# Fitting a minibinder to the loops and strands of a DUF4402 protein

How does a helical binder grip a surface where greasy side chains lie among hydroxyl groups, charges and exposed backbone? Covering the nonpolar parts can pay off, but any polar group buried along with them gives up water and needs a new partner. That is the problem posed by this site on a DUF4402 domain-containing protein from Burkholderiales. All structures and binding effects here are predictions from modelled interfaces, not measurements.

Target sequence: MNRNSRLLSIAFLLLGASLHPAAQAQTPVTKLPQGLTVKWLNTLTISPSSAVAGTKFTGTVKLARPAASDMQVSLGLDGAQATEGIGFVLNGVVMPPFVKVLAGQDRAAFTVTTSGSVAKIRSKTFTARAYYGSESLAASFTVNWLATR

Starting minibinder, 63 residues: DDVNPDEMSDEELEKAGLDPEMIEEMKKSDVGQIILSYLRKAKNDPRKRRIYIKELIRLYNEQ

This is the structural model for those sequences.
Amino acid sequence: MNRNSRLLSIAFLLLGASLHPAAQAQTPVTKLPQGLTVKWLNTLTISPSSAVAGTKFTGTVKLARPAASDMQVSLGLDGAQATEGIGFVLNGVVMPPFVKVLAGQDRAAFTVTTSGSVAKIRSKTFTARAYYGSESLAASFTVNWLATR
Amino acid sequence: DDVNPDEMSDEELEKAGLDPEMIEEMKKSDVGQIILSYLRKAKNDPRKRRIYIKELIRLYNEQ
Repeated sequence: MNRNSRLLSIAFLLLGASLHPAAQAQTPVTKLPQGLTVKWLNTLTISPSSAVAGTKFTGTVKLARPAASDMQVSLGLDGAQATEGIGFVLNGVVMPPFVKVLAGQDRAAFTVTTSGSVAKIRSKTFTARAYYGSESLAASFTVNWLATR
Repeated sequence: DDVNPDEMSDEELEKAGLDPEMIEEMKKSDVGQIILSYLRKAKNDPRKRRIYIKELIRLYNEQ
């Protein structure tokens, strides 16, 4: 029987208290709840939430607690493939591929750059994502191209 | 004549297939300037040059 597979219970036994049976009281080994899952990502925000094209939006990743060491938080932009070196490029929007939260900090910011010249699109709402391990967050922002045509 | 030998000049960009009108139009936008900067720094990396030229052409055609 594998001790690691005894998740279910019970143990009355102490490992340090072996005595002659007549003198020993057995105590069940109770399986305590295993540790809690630690959540690192708290929020992803994009500010402003809507603006005219050409505006630089500020993205902020906030952690639930200060980073224990430098943490790389991967970013994504729905509908975009990563372009090596640059990050994500879509419809005149550029976003970096990750942001680093330095040890001891609980947040980091990144810039979303937008072009004022995408004349074939009047307005588009984008979804940015942040990933760390199995965690992910999403935030939306809207770019409005002036359609005076 | 502030030429950076580690980056592609406008003349070199033209020889790589970008017409001068496209180059000047991309200088007028923040996104265009970002992609151009990556392209100029990829002077000695033909694979990256093709990637960044494709992105510039796509942006230009969306305007």

At the outset, Val31 and Ile34 in the binder's helix 3 rest against target Val94 and Thr113. Binder Tyr38 and Tyr52 touch target Ile86 and hydrogen-bond to the backbone beside it, while binder Arg47 forms a salt bridge with target Glu84. Every substitution is in the binder, and each mutant is built on and compared with the best design so far.

## Helix 4, the tail and their neighbors

What does p.Glu55Gln/p.Tyr60Lys do?

It is predicted to strengthen binding, and both substitutions are kept. In helix 4, Gln55 retains the glutamate's hydrogen bond to target Thr83 and its contact with Val89, while position 60 has no steady partner before or after. Binder Glu62 trades a backbone bond with target Ala119 for contact with Asn91. Removing a negative charge near target Glu84 may help, but neither substitution is tested alone.

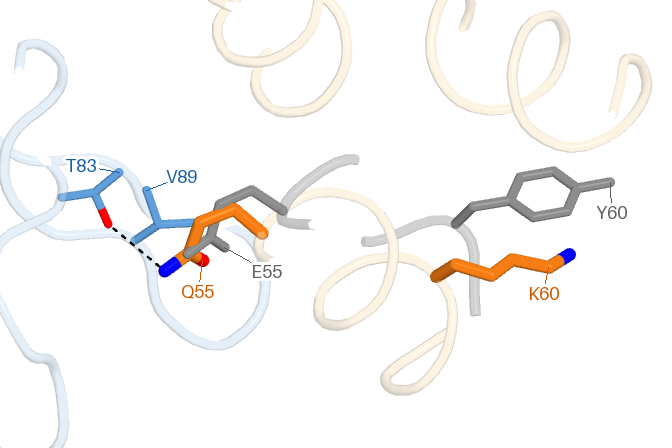
The p.Glu55Gln/p.Tyr60Lys mutant with target Thr83 and Val89; close-ups show old side chains in gray, new ones in orange and target residues in blue. In every panel, a dashed line is a polar contact in that particular model; the text goes by what most predictions agree on, which may be fewer bonds.

How does p.Val31Tyr/p.Glu62Arg fare?

The predicted effect is strongly negative, and the pair is dropped. Val31 had nestled among target Gly92, Val94 and Thr113 to Ser115, and the tail's Glu62 had hydrogen-bonded to target Asn91. The mutant has no reliable placement. Tyrosine may overfill the valine's space, though arginine could share the blame.

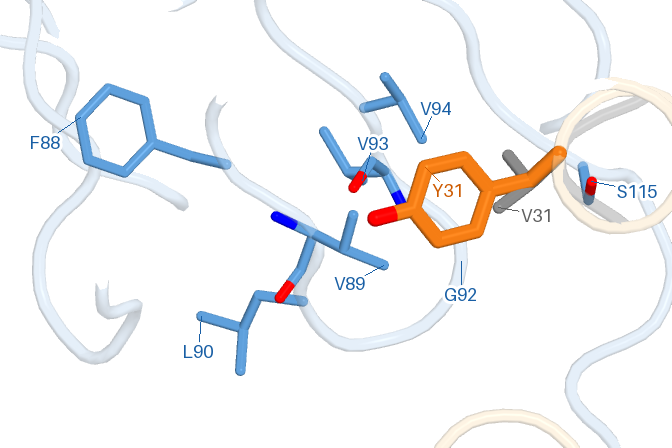
The p.Val31Tyr substitution laid onto the earlier pose, with target residues including Gly92, Val94 and Ser115.

And p.Glu62Gly?

This is computed to be favorable and is carried forward. The glutamate's contacts with target Asn91 give way to a hydrogen bond from the glycine backbone, and binder Gln63 adds a backbone-to-backbone bond with the same residue. Binder Leu59 reaches target Val118, while binder Lys48 leaves Glu84. Glycine's flexibility plausibly lets the tail settle against this loop.

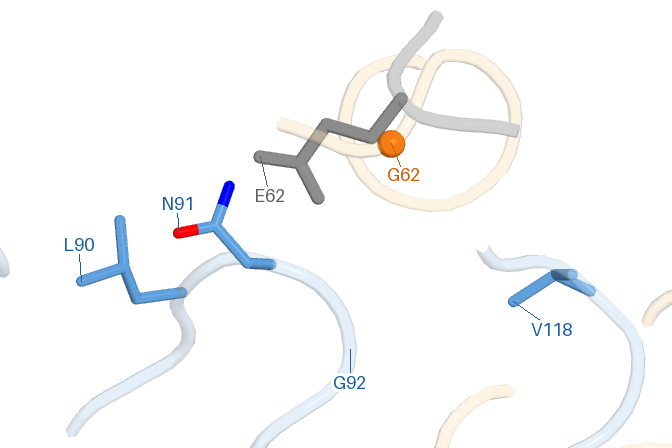
The p.Glu62Gly substitution with target Leu90, Asn91, Gly92 and Val118.

What follows from p.Gln55His/p.Gln63Ser?

Binding is predicted to weaken, so neither is adopted. His55 preserves the bond to target Thr83 and the contact with Val89, and binder Lys48 returns to Glu84. However, Ser63 only grazes target Asn91, Gly62 loses its bond there, and Leu59 leaves Val118. The loosened tail is a likely cost, although either substitution could cause it.

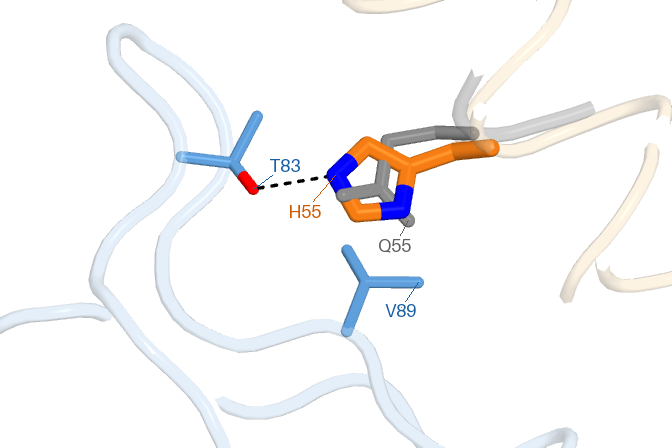
The p.Gln55His substitution with target Thr83 and Val89.

What about p.Tyr52Asp?

It is predicted to diminish binding sharply and is discarded. This helix 4 tyrosine had covered target Thr83 and Ile86 and hydrogen-bonded to the backbone of Glu84; with aspartate, no dependable binding arrangement emerges. The short acid presumably cannot replace the ring's surface, and it brings negative charge toward the target's glutamate.

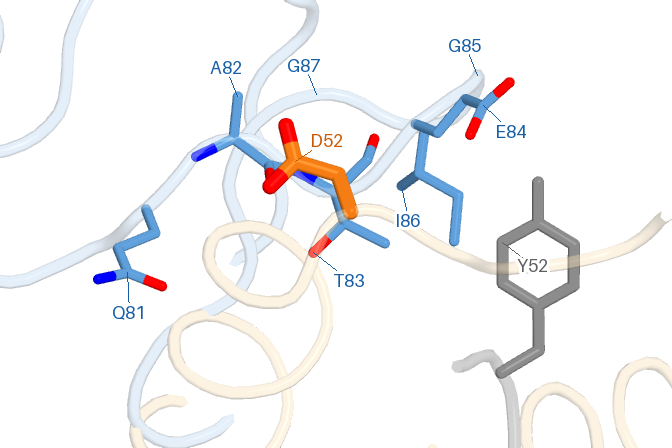
The p.Tyr52Asp substitution overlaid on the earlier pose, with target residues including Thr83, Glu84 and Ile86.

## The chain ends and position 55

How does the binder respond to p.Asp2Tyr?

Predicted binding is essentially unchanged, and Asp2 stays. Neither side chain makes lasting contact with the target from this N-terminal loop.

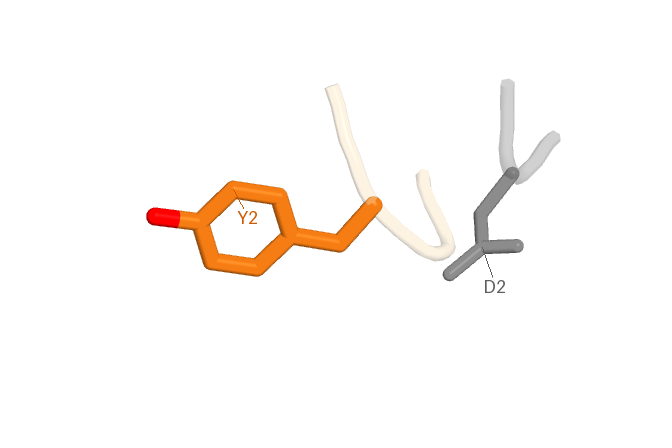
The p.Asp2Tyr substitution, with the old binder laid onto the new pose and no target residue near enough to draw.

What happens with p.Gly62Gln/p.Gln63Met?

The pair is computed to be highly unfavorable and is rejected. Both original residues had held target Asn91 through their backbones, and the mutant's position on the target becomes uncertain. Restoring a side chain at 62 may restrict the tail, but this pair alone cannot separate that from the methionine's effect.

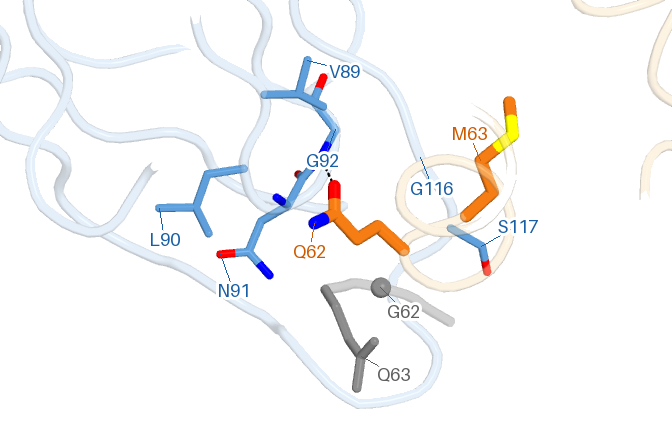
The p.Gly62Gln/p.Gln63Met mutant with target residues including Leu90, Asn91 and Gly92.

Where does p.Gln55Phe lead?

It leads to a large predicted weakening of binding, so Gln55 remains. The glutamine had bonded to target Thr83 while touching Val89, whereas the mutant finds no convincing fit. Glutamate, glutamine and histidine all make that hydrogen bond. Phenylalanine's side chain cannot, which, along with its bulk, may explain the result.

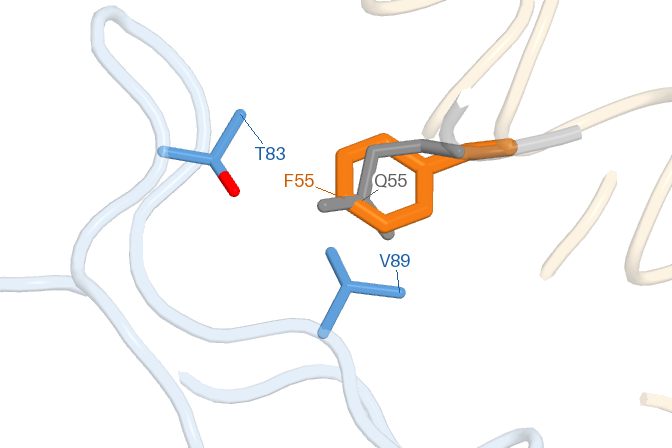
The p.Gln55Phe substitution with target Thr83 and Val89.

## Helix 3 and the binder's loops

What is the effect of p.Ile34Lys?

The predicted effect is steeply negative, and isoleucine is retained. In this helix 3 position, contact shifts from target Thr113 to Val94, and binder Leu59 loses target Val118. Lysine probably brings a charge with no partner into a place better suited to a branched hydrocarbon.

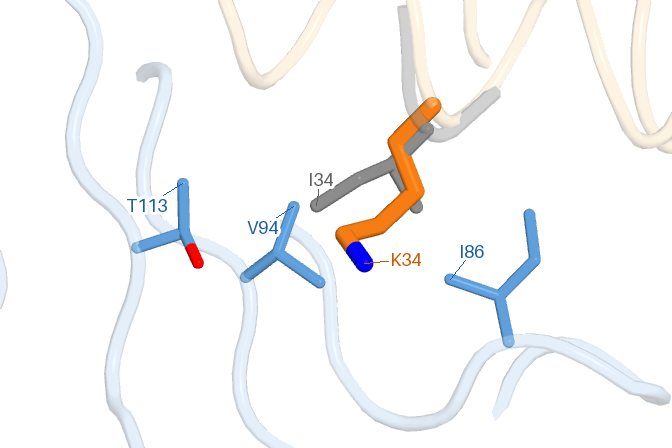
The p.Ile34Lys substitution with target Ile86, Val94 and Thr113.

How about p.Ser29Asp?

It is predicted to boost binding and joins the best design so far. In the loop before helix 3, serine had hydrogen-bonded to target Ser115. Aspartate keeps that bond, sits more snugly against Ser115 and adds a bond to the backbone of Gly116, though binder Val31 loses touch with target Gly92. A carboxylate's two oxygens seem well suited to this loop's hydrogen-bond donors.

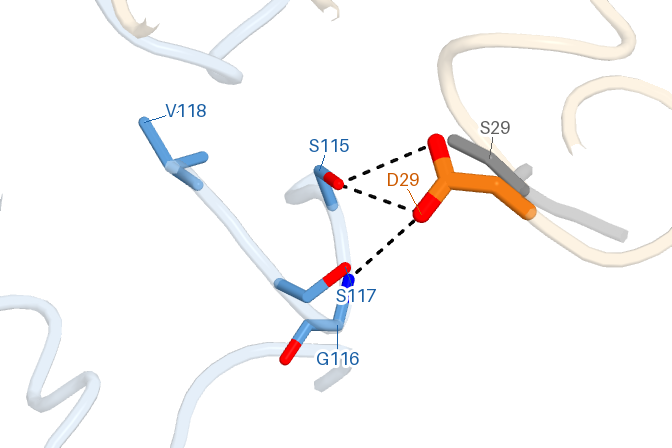
The p.Ser29Asp substitution with target Ser115, Gly116, Ser117 and Val118.

What does p.Gln63Met do by itself?

Its computed effect is neutral, and it is not taken up. Methionine keeps the backbone bond to target Asn91, which needs no glutamine side chain, and binder Lys48 regains contact with Glu84. This points to Gln62 as the trouble in the earlier pair, although that mutant lacked Asp29.

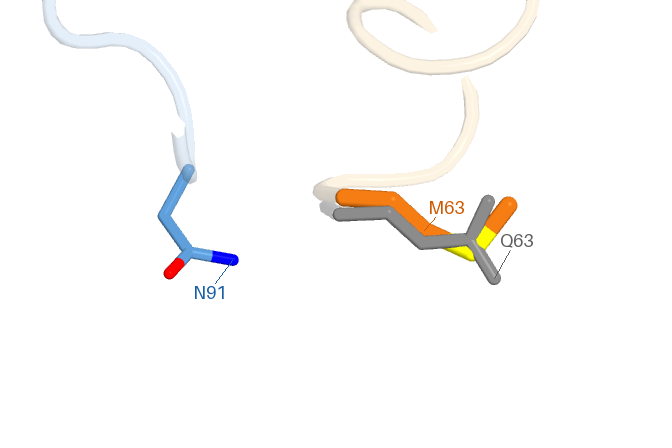
The p.Gln63Met substitution with target Asn91.

What comes of p.Asp29Glu/p.Leu59Pro?

Binding is predicted to diminish greatly, and both are set aside. Asp29 had bonded to target Ser115 and Gly116, while Leu59 by now only brushed target Gly92 and Ser115. The mutant cannot be placed with confidence. Glutamate may overshoot the loop and proline may distort helix 4, but their shares are unknown.

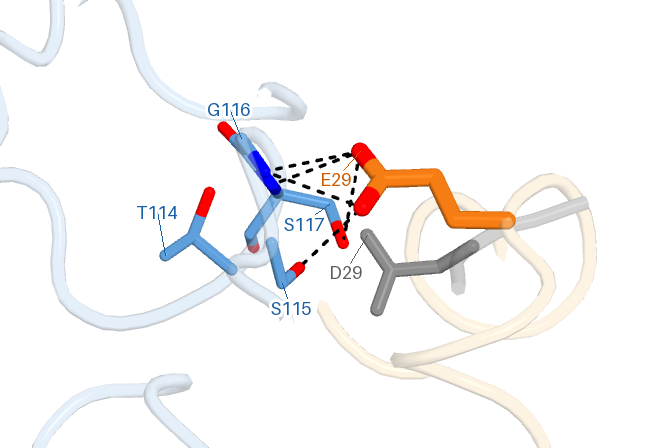
The p.Asp29Glu substitution with target Thr114, Ser115, Gly116 and Ser117.

## Helix 1, the hydrophobic contacts and the N-terminus

How does p.Lys15Glu turn out?

Reversing this charge leaves predicted binding about where it was, so Lys15 stays. Neither residue has a steady target partner from this spot in helix 1.

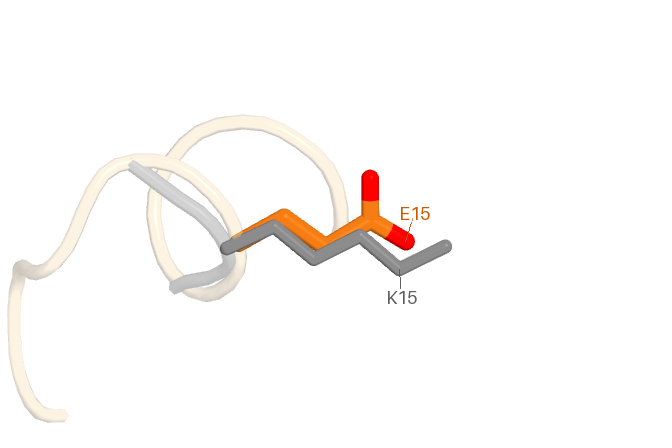
The p.Lys15Glu substitution, with no target residue within drawing range.

What results from p.Ile34Leu/p.Leu59Trp?

The combination is computed to be unfavorable and is not kept. Ile34 had touched both Val94 and Thr113 on the target, but leucine reaches only Val94. Trp59 gains a hydrogen bond to target Ser115, and binder Asp30 meets target Lys56. Lysine at 34 also lost Thr113, hinting that this contact matters, though the tryptophan could be responsible here.

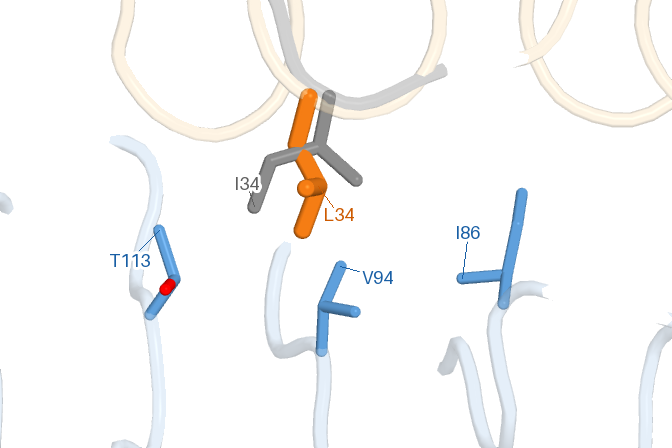
The p.Ile34Leu substitution with target Ile86, Val94 and Thr113.

And p.Val31Leu?

It is predicted to weaken binding, so valine stays. Leucine keeps target Val94 and Ser115 but swaps Thr113 and Thr114 for Gly92 and Val93, and binder Ile34 loses Val94. Binder Glu25 and Met26 newly touch target Val118, and Asp29 bonds to the Ser117 backbone, without making up the difference. The longer side chain seems to nudge helix 3 out of its seat.

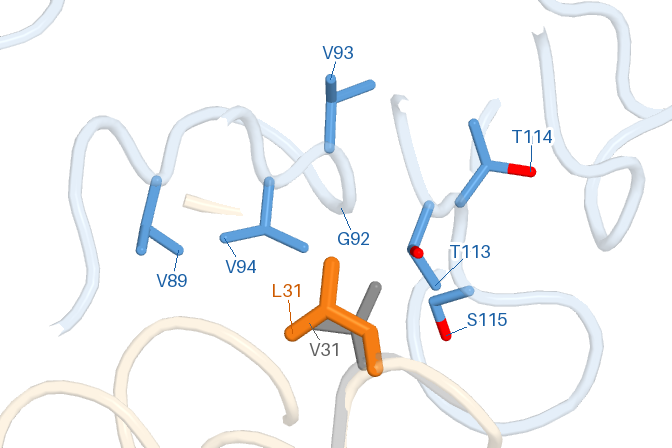
The p.Val31Leu substitution with target residues including Gly92, Val94, Thr113 and Thr114.

What does p.Asp2Tyr do with Asp29 in place?

The predicted effect is negligible, and Asp2 is again retained. Neither residue engages the target consistently.

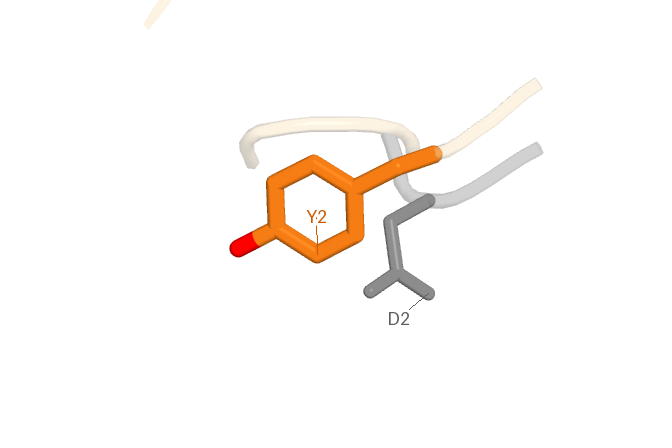
The p.Asp2Tyr substitution, with the old binder overlaid on the new pose and no target residue close enough to show.

## What this surface asks of a binder

The overall best design carries p.Ser29Asp/p.Glu55Gln/p.Tyr60Lys/p.Glu62Gly. Its interface is modelled with confidence, and it is predicted to bind far more strongly than the starting design.

Final sequence: DDVNPDEMSDEELEKAGLDPEMIEEMKKDDVGQIILSYLRKAKNDPRKRRIYIKQLIRLKNGQ

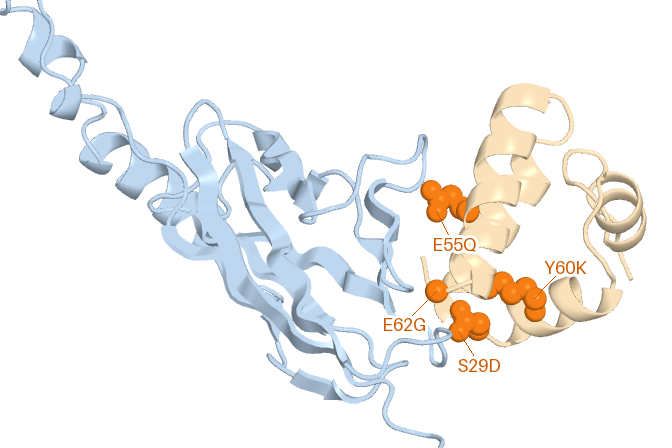
The whole final complex, with the target in pale blue, the binder in pale orange and side chains that differ from the start as orange spheres.

The predictions favor compact, beta-branched side chains, Val31 and Ile34, against target Val94 and Thr113, and the aromatic Tyr52 over target Thr83 and Ile86. Around these they favor well-placed polar partners: Gln55 for target Thr83, Asp29 for target Ser115 and Gly116, and a flexible Gly62 so that the tail's backbone can meet target Asn91. Binder Tyr38 and the salt bridges from Arg47 to target Glu84 and Asp30 to target Lys56 complete the interface, though no mutant tests them.

The same predictions argue against extra bulk at 31, lysine at 34, a short acid at 52 and phenylalanine at 55. Less certainly, since the evidence comes from paired substitutions, they also discourage a side chain at 62 and proline in helix 4.